# Minibinder mutants against a Lacticaseibacillus FeS cluster biogenesis domain-containing protein

Target sequence: MELNVSAVAASRLAPMLHADKALILDINDGIGPYSRPSKTSGQAKFNLLILPRTNVPDVYDAHLDSPVGPVLIKSYTSGFFKAETELTVSGDHFAIVPGEPQLDPNVRLKFV

Starting minibinder: SDEEIERKFRERYEEILEEAKKEEDEELYEKVKKVIDLLKNGKFEEGRKLIHKAIKKFPDNKELIGDLWVLMYEKAAYQEKLEENQ

Here is the predicted structure of the unmutated complex.
């Protein structure tokens, strides 16, 4: 299973993924240690998490293949990622475009 | 139209229930059915909690449970649009 990553997004991410870092694309659904409990809404909100590979929680139990290496996900969220879905840059932040449910125009990057 | 949207949700519920039935696991089927009932009634937080429990309980069925999770967000988006028209 693959995730498209635009050239501009890959250029921003690659310098931060050297050494033993892992990249997680996490939905902020209240499940997992980096997801805040929140009211369920019709718009999925995503975080990009960069952390030591040895510190990856067990809940991130699947991955998407990408130009920047494996992107870890919670396996039950895989249905958001269609063939045309892309991680890109919009202004000063990352974005997920296009998709179902509706794209997230402001994906937060966090180092944990 | 609203009627087409409601039909598509019914079709998705039926598809997921049929896939759950093929697993021949009564507890899985009842959990899936319970989640679908919660989604039909707009109880999305209760649905989310049951999906979370199902992910832990049924590790071999994550794709099926993931379909419920995506469906929850789609239904919630639809419900939010209906409420905005009030």
């Amino acid at each position: 299973m693959e995730l498209n990553v635009s050239a501009v997004a890959a250029s921003r991410l690659a310098p931060m993924l050297h050494a033993d870092k892992a990249l997680i694309l996490d939905i902020n659904d209240g499940i997992g240690p980096y997801s805040r409990p929140s009211k369920t809404s019709g718009q999925a909100k995503f975080n990009l998490l960069i952390l030591p590979r040895t510190n990856v929680p067990d809940v991130y139990d699947a991955h998407l293949d990408s130009p920047v290496g494996p992107v870890l996900i919670k396996s039950y969220t895989s249905g958001f990622f269609k063939a045309e879905t892309e991680l890109t840059v919009s202004g000063d932040h990352f974005a997920i475009v296009p998709g179902e449910p509706q794209l997230d125009p402001n994906v937060r990057l966090k180092f944990v | 139209s609203d009627e087409e949207i409601e039909r598509k949700f019914r079709e998705r519920y039926e598809e997921i229930l049929e896939e759950a039935k093929k697993e021949e696991d009564e507890e899985l089927y009842e959990k899936v059915k319970k989640v679908i009932d919660l989604l039909k009634n707009g109880k999305f937080e209760e649905g989310r909690k049951l999906i979370h429990k199902a992910i832990k309980k049924f590790p071999d069925n994550k794709e099926l449970i993931g379909d419920l999770w995506v469906l929850m967000y789609e239904k919630a988006a639809y419900q939010e649009k209906l409420e905005e028209n009030q």

All structures and binding effects described here were predicted by computer, and none was measured.

## 1. E74K

The predicted binding verdict on E74K was steady. In the starting design, which served as the template, binder Glu74 on helix 4 lay near the like-charged target Glu100. Lysine removed that pairing but only grazed target Glu100 and Pro101, forming no salt bridge. The change was not kept.

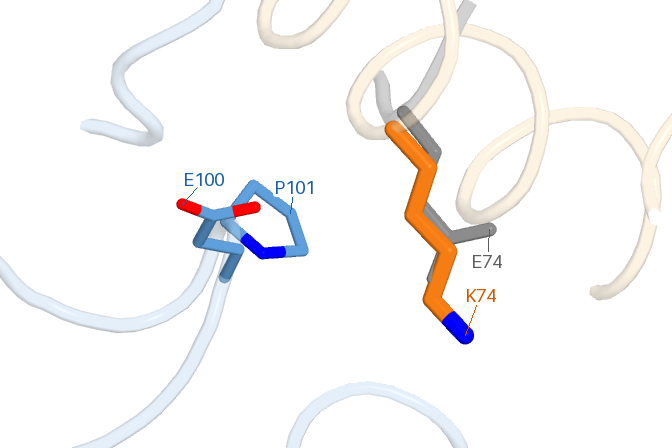
E74K beside target Glu100 and Pro101, with the old side chain gray, the new one orange and target residues blue. In every panel, a dashed line is a polar contact in that particular model; some don't hold up in repeat predictions, and the text doesn't count them.

## 2. Y73W

The predicted outcome of Y73W for engagement of the target was a loss. Binder Tyr73, on helix 4, nestled among target Ile27, Gln43, Ala44 and Phe80. The tryptophan mutant could not be placed reliably, perhaps because its larger ring system did not fit there.

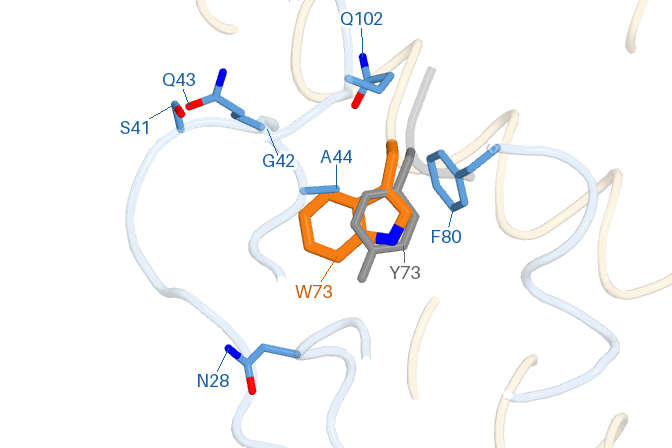
Y73W with target Gly42, Gln43, Ala44 and Phe80.

## 3. A77L

With A77L on the binder, predicted affinity decreased relative to the template. Binder Ala77, on helix 4, rested against target Gly42, and leucine left the binding mode uncertain. Glycine lets a helix approach closely, so there was probably little room for a larger side chain.

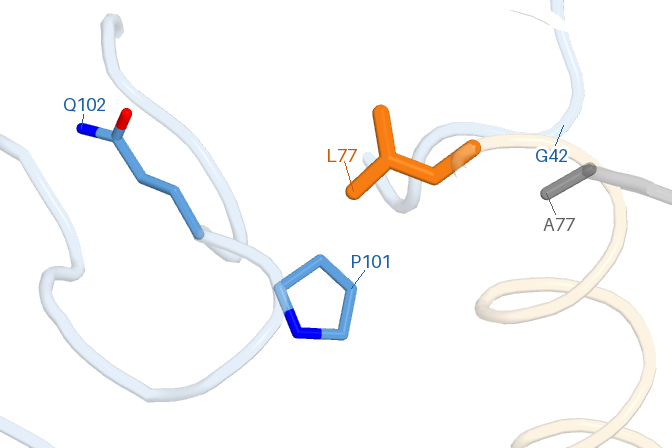
A77L with target Gly42, Pro101 and Gln102.

## 4. V70P

V70P improved predicted affinity for the target. Proline lay against target Gly79 and Phe80, as binder Val70 had, and binder Lys62 gained a contact with target Tyr76. Proline often bends a helix and may have reseated helix 4, though the contacts did not establish this. The mutant became the template.

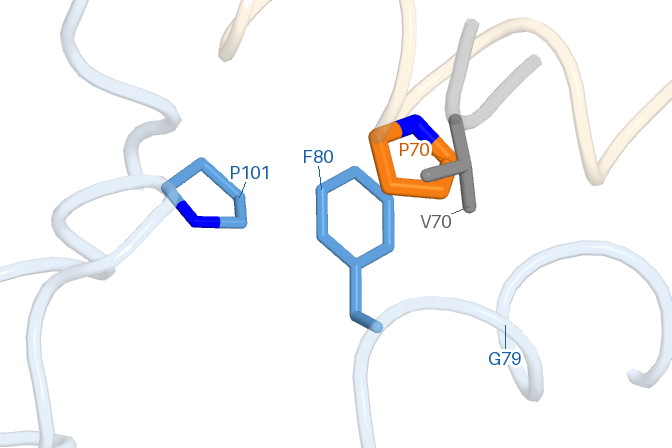
V70P with target Gly79, Phe80 and Pro101.

## 5. R48L

For R48L, the verdict was much worse predicted binding. Binder Arg48, on helix 3, had only brushed target Asp29, Pro37, Ser38 and Thr40, yet the leucine mutant had no dependable placement. Those light contacts did not explain so large a loss, although a long, positive side chain plausibly suited this polar patch.

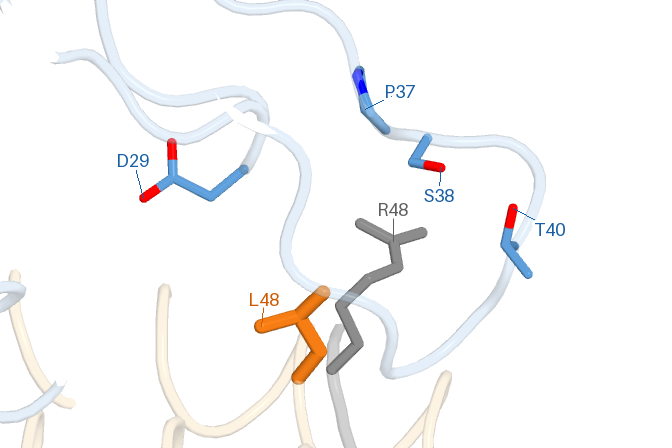
R48L with target Asp29, Pro37, Ser38 and Thr40.

## 6. A77S

The outcome of A77S was essentially no change in predicted engagement. Serine sat against target Gly42 just as binder Ala77 had, suggesting that small size mattered more than polarity here. The template kept alanine.

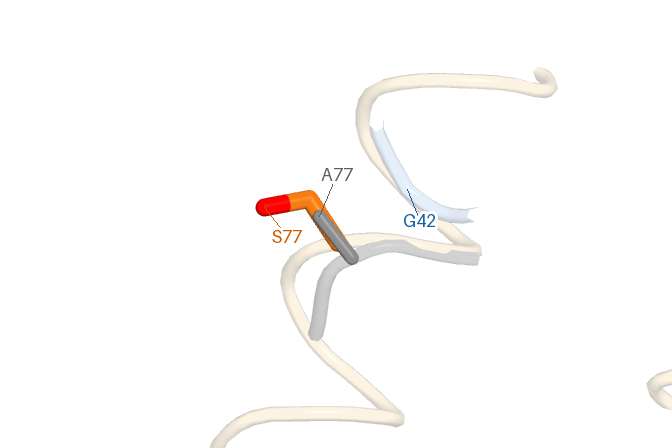
A77S with target Gly42.

## 7. P70R

The P70R mutant had lower predicted affinity than the template. Binder Pro70 had covered target Gly79 and Phe80, whereas arginine gave no trustworthy model of the complex. A long, charged side chain was probably a poor match for that nonpolar helical surface.

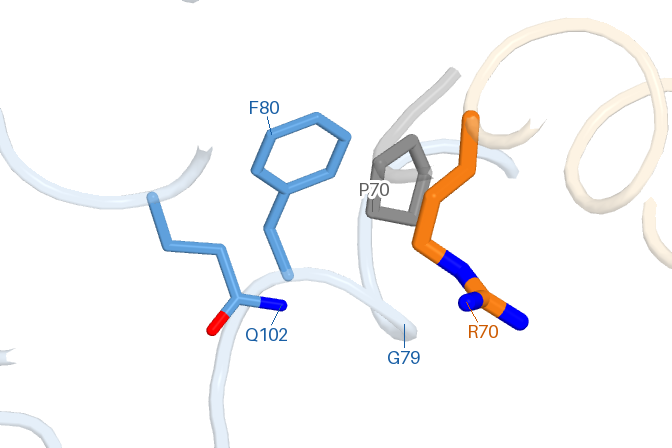
P70R with target Gly79, Phe80 and Gln102.

## 8. K62L

K62L weakened predicted affinity for the target. Binder Lys62, on helix 4, formed a salt bridge with target Asp61 and leaned on target Tyr76. Leucine, shorter and uncharged, lost the bridge and merely skimmed target Ser75 and Tyr76, which likely accounted for the decline.

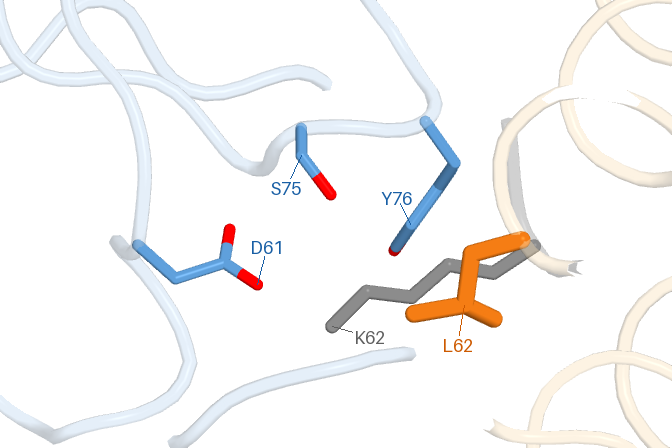
K62L with target Asp61, Ser75 and Tyr76.

## 9. E74I

The verdict on E74I was that predicted binding worsened sharply. In this template binder Glu74 lay against target Pro101, and with isoleucine the pose became uncertain. Since lysine had been tolerated earlier, the position may need a flexible, polar side chain more than a particular charge.

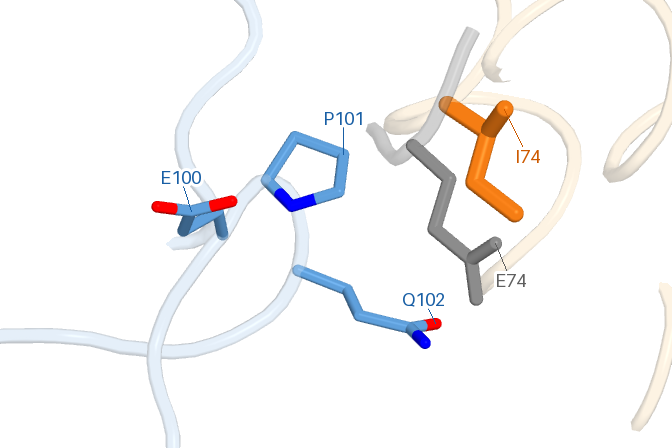
E74I with target Glu100, Pro101 and Gln102.

## 10. A77V

For predicted engagement of the target, A77V was a loss. Valine contacted target Pro101, where binder Ala77 had contacted Gly42. On helix 3, binder Phe44 lost its contact with target Thr40, and binder Glu45 lost its hydrogen bonds to that residue. The extra bulk may have pushed the binder off this loop.

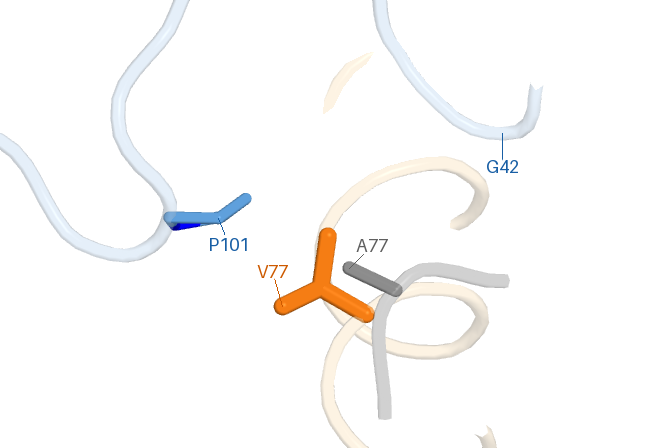
A77V with target Gly42 and Pro101.

## 11. H52T

With H52T, predicted affinity increased over the template. Binder His52, on helix 3, had touched target Gly30 and Ile31 and hydrogen-bonded to the Gly30 backbone. Threonine retained only the Ile31 contact, so the contacts did not explain the gain; a smaller residue may have fitted the loop more easily. The change joined V70P in the template.

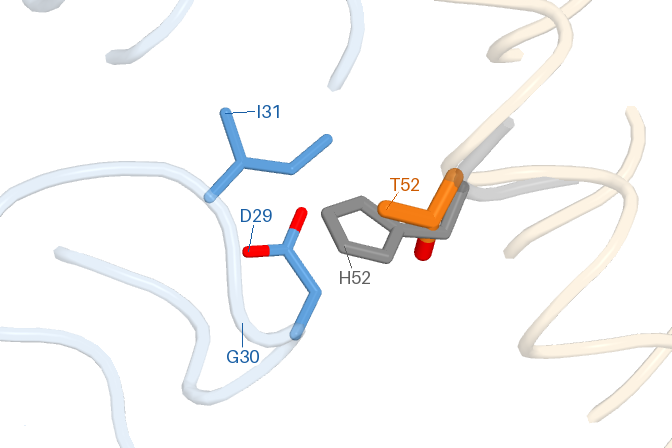
H52T with target Asp29, Gly30 and Ile31.

## 12. P70S

P70S greatly weakened predicted affinity. Binder Pro70 had pressed against target Gly79 and Phe80, but serine made only glancing contact with target Phe80 and Gln102. Binder Trp69 gained a contact with target Ile27, while binder Glu63 lost one with target Ser75. Serine was probably too small and polar to replace the proline ring.

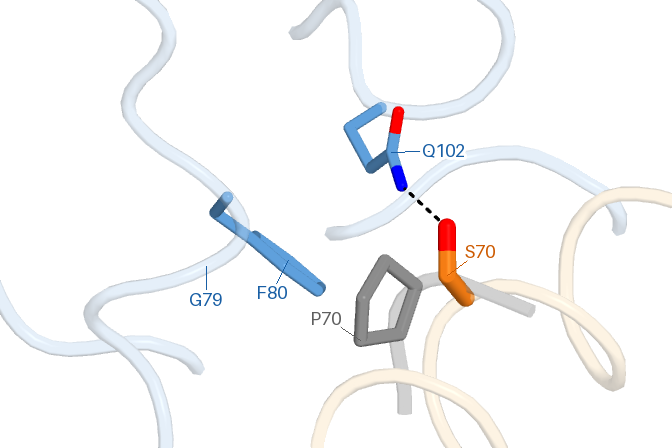
P70S with target Gly79, Phe80 and Gln102.

## 13. W69L

The verdict on W69L was greatly improved predicted binding. Binder Trp69, on helix 4, had touched target Asp29, Tyr76 and Phe80. Leucine kept the aromatic partners and left Asp29, which binder Thr52 now contacted. Binder Arg48 gained hydrogen bonds to the target's Asp29 backbone and Thr40, although binder Phe44 loosened from Thr40. Removing the bulky indole apparently let helix 3 settle against the target's loops. The change was carried into the template.

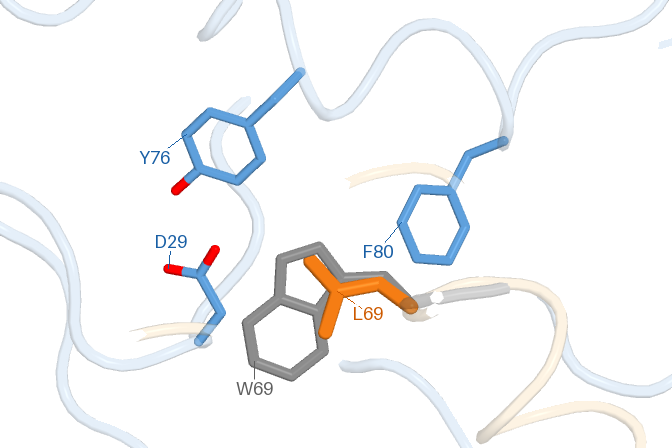
W69L with target Asp29, Tyr76 and Phe80.

## 14. E45K

The outcome of E45K was a loss in predicted engagement. Binder Glu45, on helix 3, had hydrogen-bonded to target Thr40, including its backbone. Lysine, unable to accept such bonds, only brushed target Lys39 and Ser41. Binder Arg48 also lost its hold on target Asp29, Pro37 and Thr40. New contacts from binder Phe44, Tyr73 and Ala76 to target Ser41 evidently did not compensate.

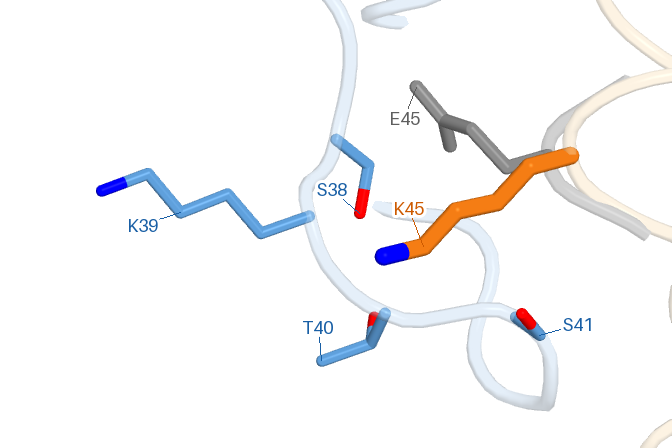
E45K with target Ser38, Lys39, Thr40 and Ser41.

## 15. E63L

Predicted affinity of the E63L mutant fell far below that of the template. Binder Glu63, on helix 4, had only lightly touched target Ser75 and Tyr76, yet the leucine mutant could not be positioned with confidence. The contacts offered no clear reason.

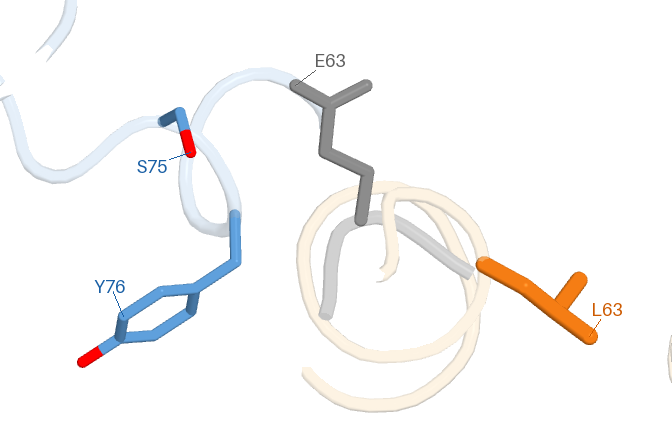
E63L laid onto the earlier design's pose, with target Ser75 and Tyr76.

## 16. A77S

A77S, made on the updated template, left predicted affinity about as it was. Serine preserved the contact of binder Ala77 with target Gly42 and also reached target Pro101, while binder Lys81 gained a salt bridge with target Glu100. The added contacts brought no clear benefit, and alanine stayed.

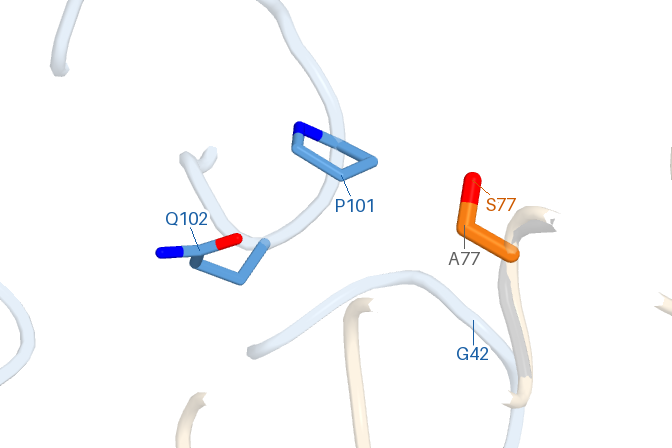
A77S with target Gly42, Pro101 and Gln102.

## 17. P70A

For P70A, the predicted binding verdict was far worse. Alanine kept the contact of binder Pro70 with target Phe80 but not with Gly79, and binder Glu45 lost its hydrogen bond to the target's Thr40 backbone. Nonpolar character alone seemed insufficient without the bulk or shape of proline.

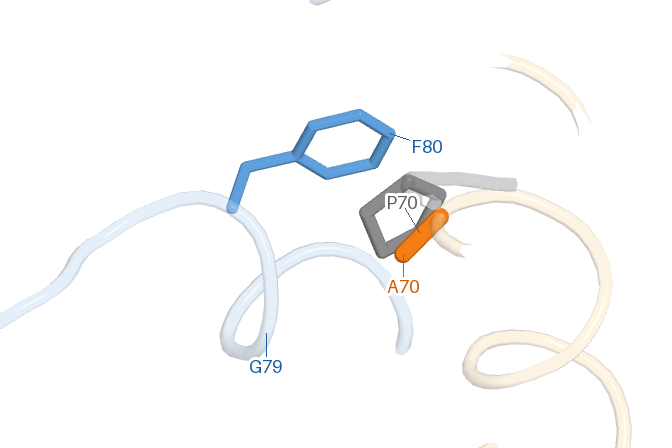
P70A with target Gly79 and Phe80.

## 18. F44R

The outcome of F44R was a large loss in predicted engagement. Binder Phe44, on helix 3, had only skimmed target Thr40, and arginine found no lasting partner on the target. Binder Glu45 and Arg48 both lost their hydrogen bonds to Thr40, suggesting that the phenylalanine had helped position these neighbors.

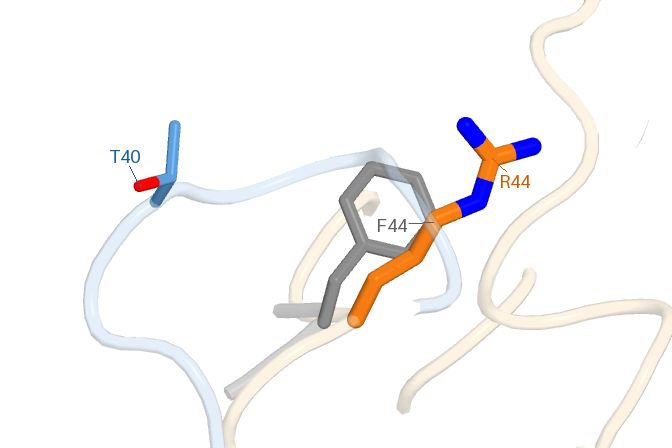
F44R with target Thr40.

## The best design and what the target wants

The best design was H52T/W69L/V70P, which had a confidently modelled interface and far better predicted binding than the start.

Final sequence: SDEEIERKFRERYEEILEEAKKEEDEELYEKVKKVIDLLKNGKFEEGRKLITKAIKKFPDNKELIGDLLPLMYEKAAYQEKLEENQ

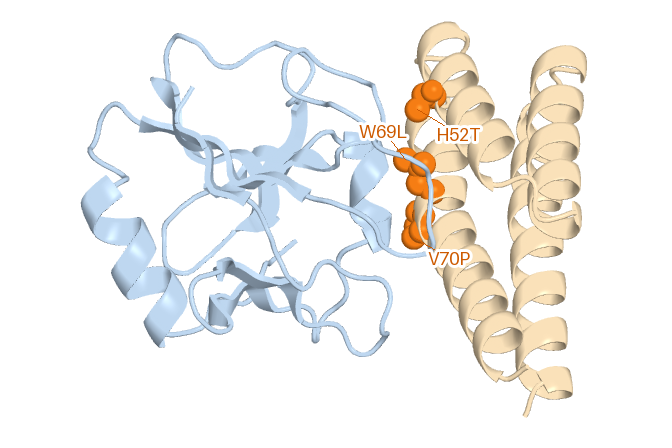
The final complex, with the target pale blue, the binder pale orange and side chains that differ from the start as orange spheres.

On binder helix 4, the predictions favored closely fitted nonpolar side chains against the target helix bearing Tyr76, Gly79 and Phe80. Leucine outperformed tryptophan at binder position 69. Proline did best at 70, ahead of valine, while arginine, serine and alanine all fell short of it. Tyrosine was preferred to tryptophan at 73, among target Ile27, Gln43, Ala44 and Phe80. Position 77, facing target Gly42, called for alanine or serine, and binder Lys62 supplied a positive charge for target Asp61.

On binder helix 3, the predictions favored hydrogen bonding to the target's loops: Glu45 to target Thr40, and Arg48 to Thr40 and the backbone of target Asp29. Phe44 appeared to support these bonds, and the compact Thr52 suited target Asp29 and Ile31. Binder Ile55, Met72 and Glu80 also contacted the target but were never varied.

The predictions argued against extra bulk at binder positions 69, 73 and 77, a positive charge at 44 or 45, and aliphatic replacements for the charged residues at 48, 62, 63 and 74. They also favored keeping Phe44 and Glu63, even though both made little direct contact with the target.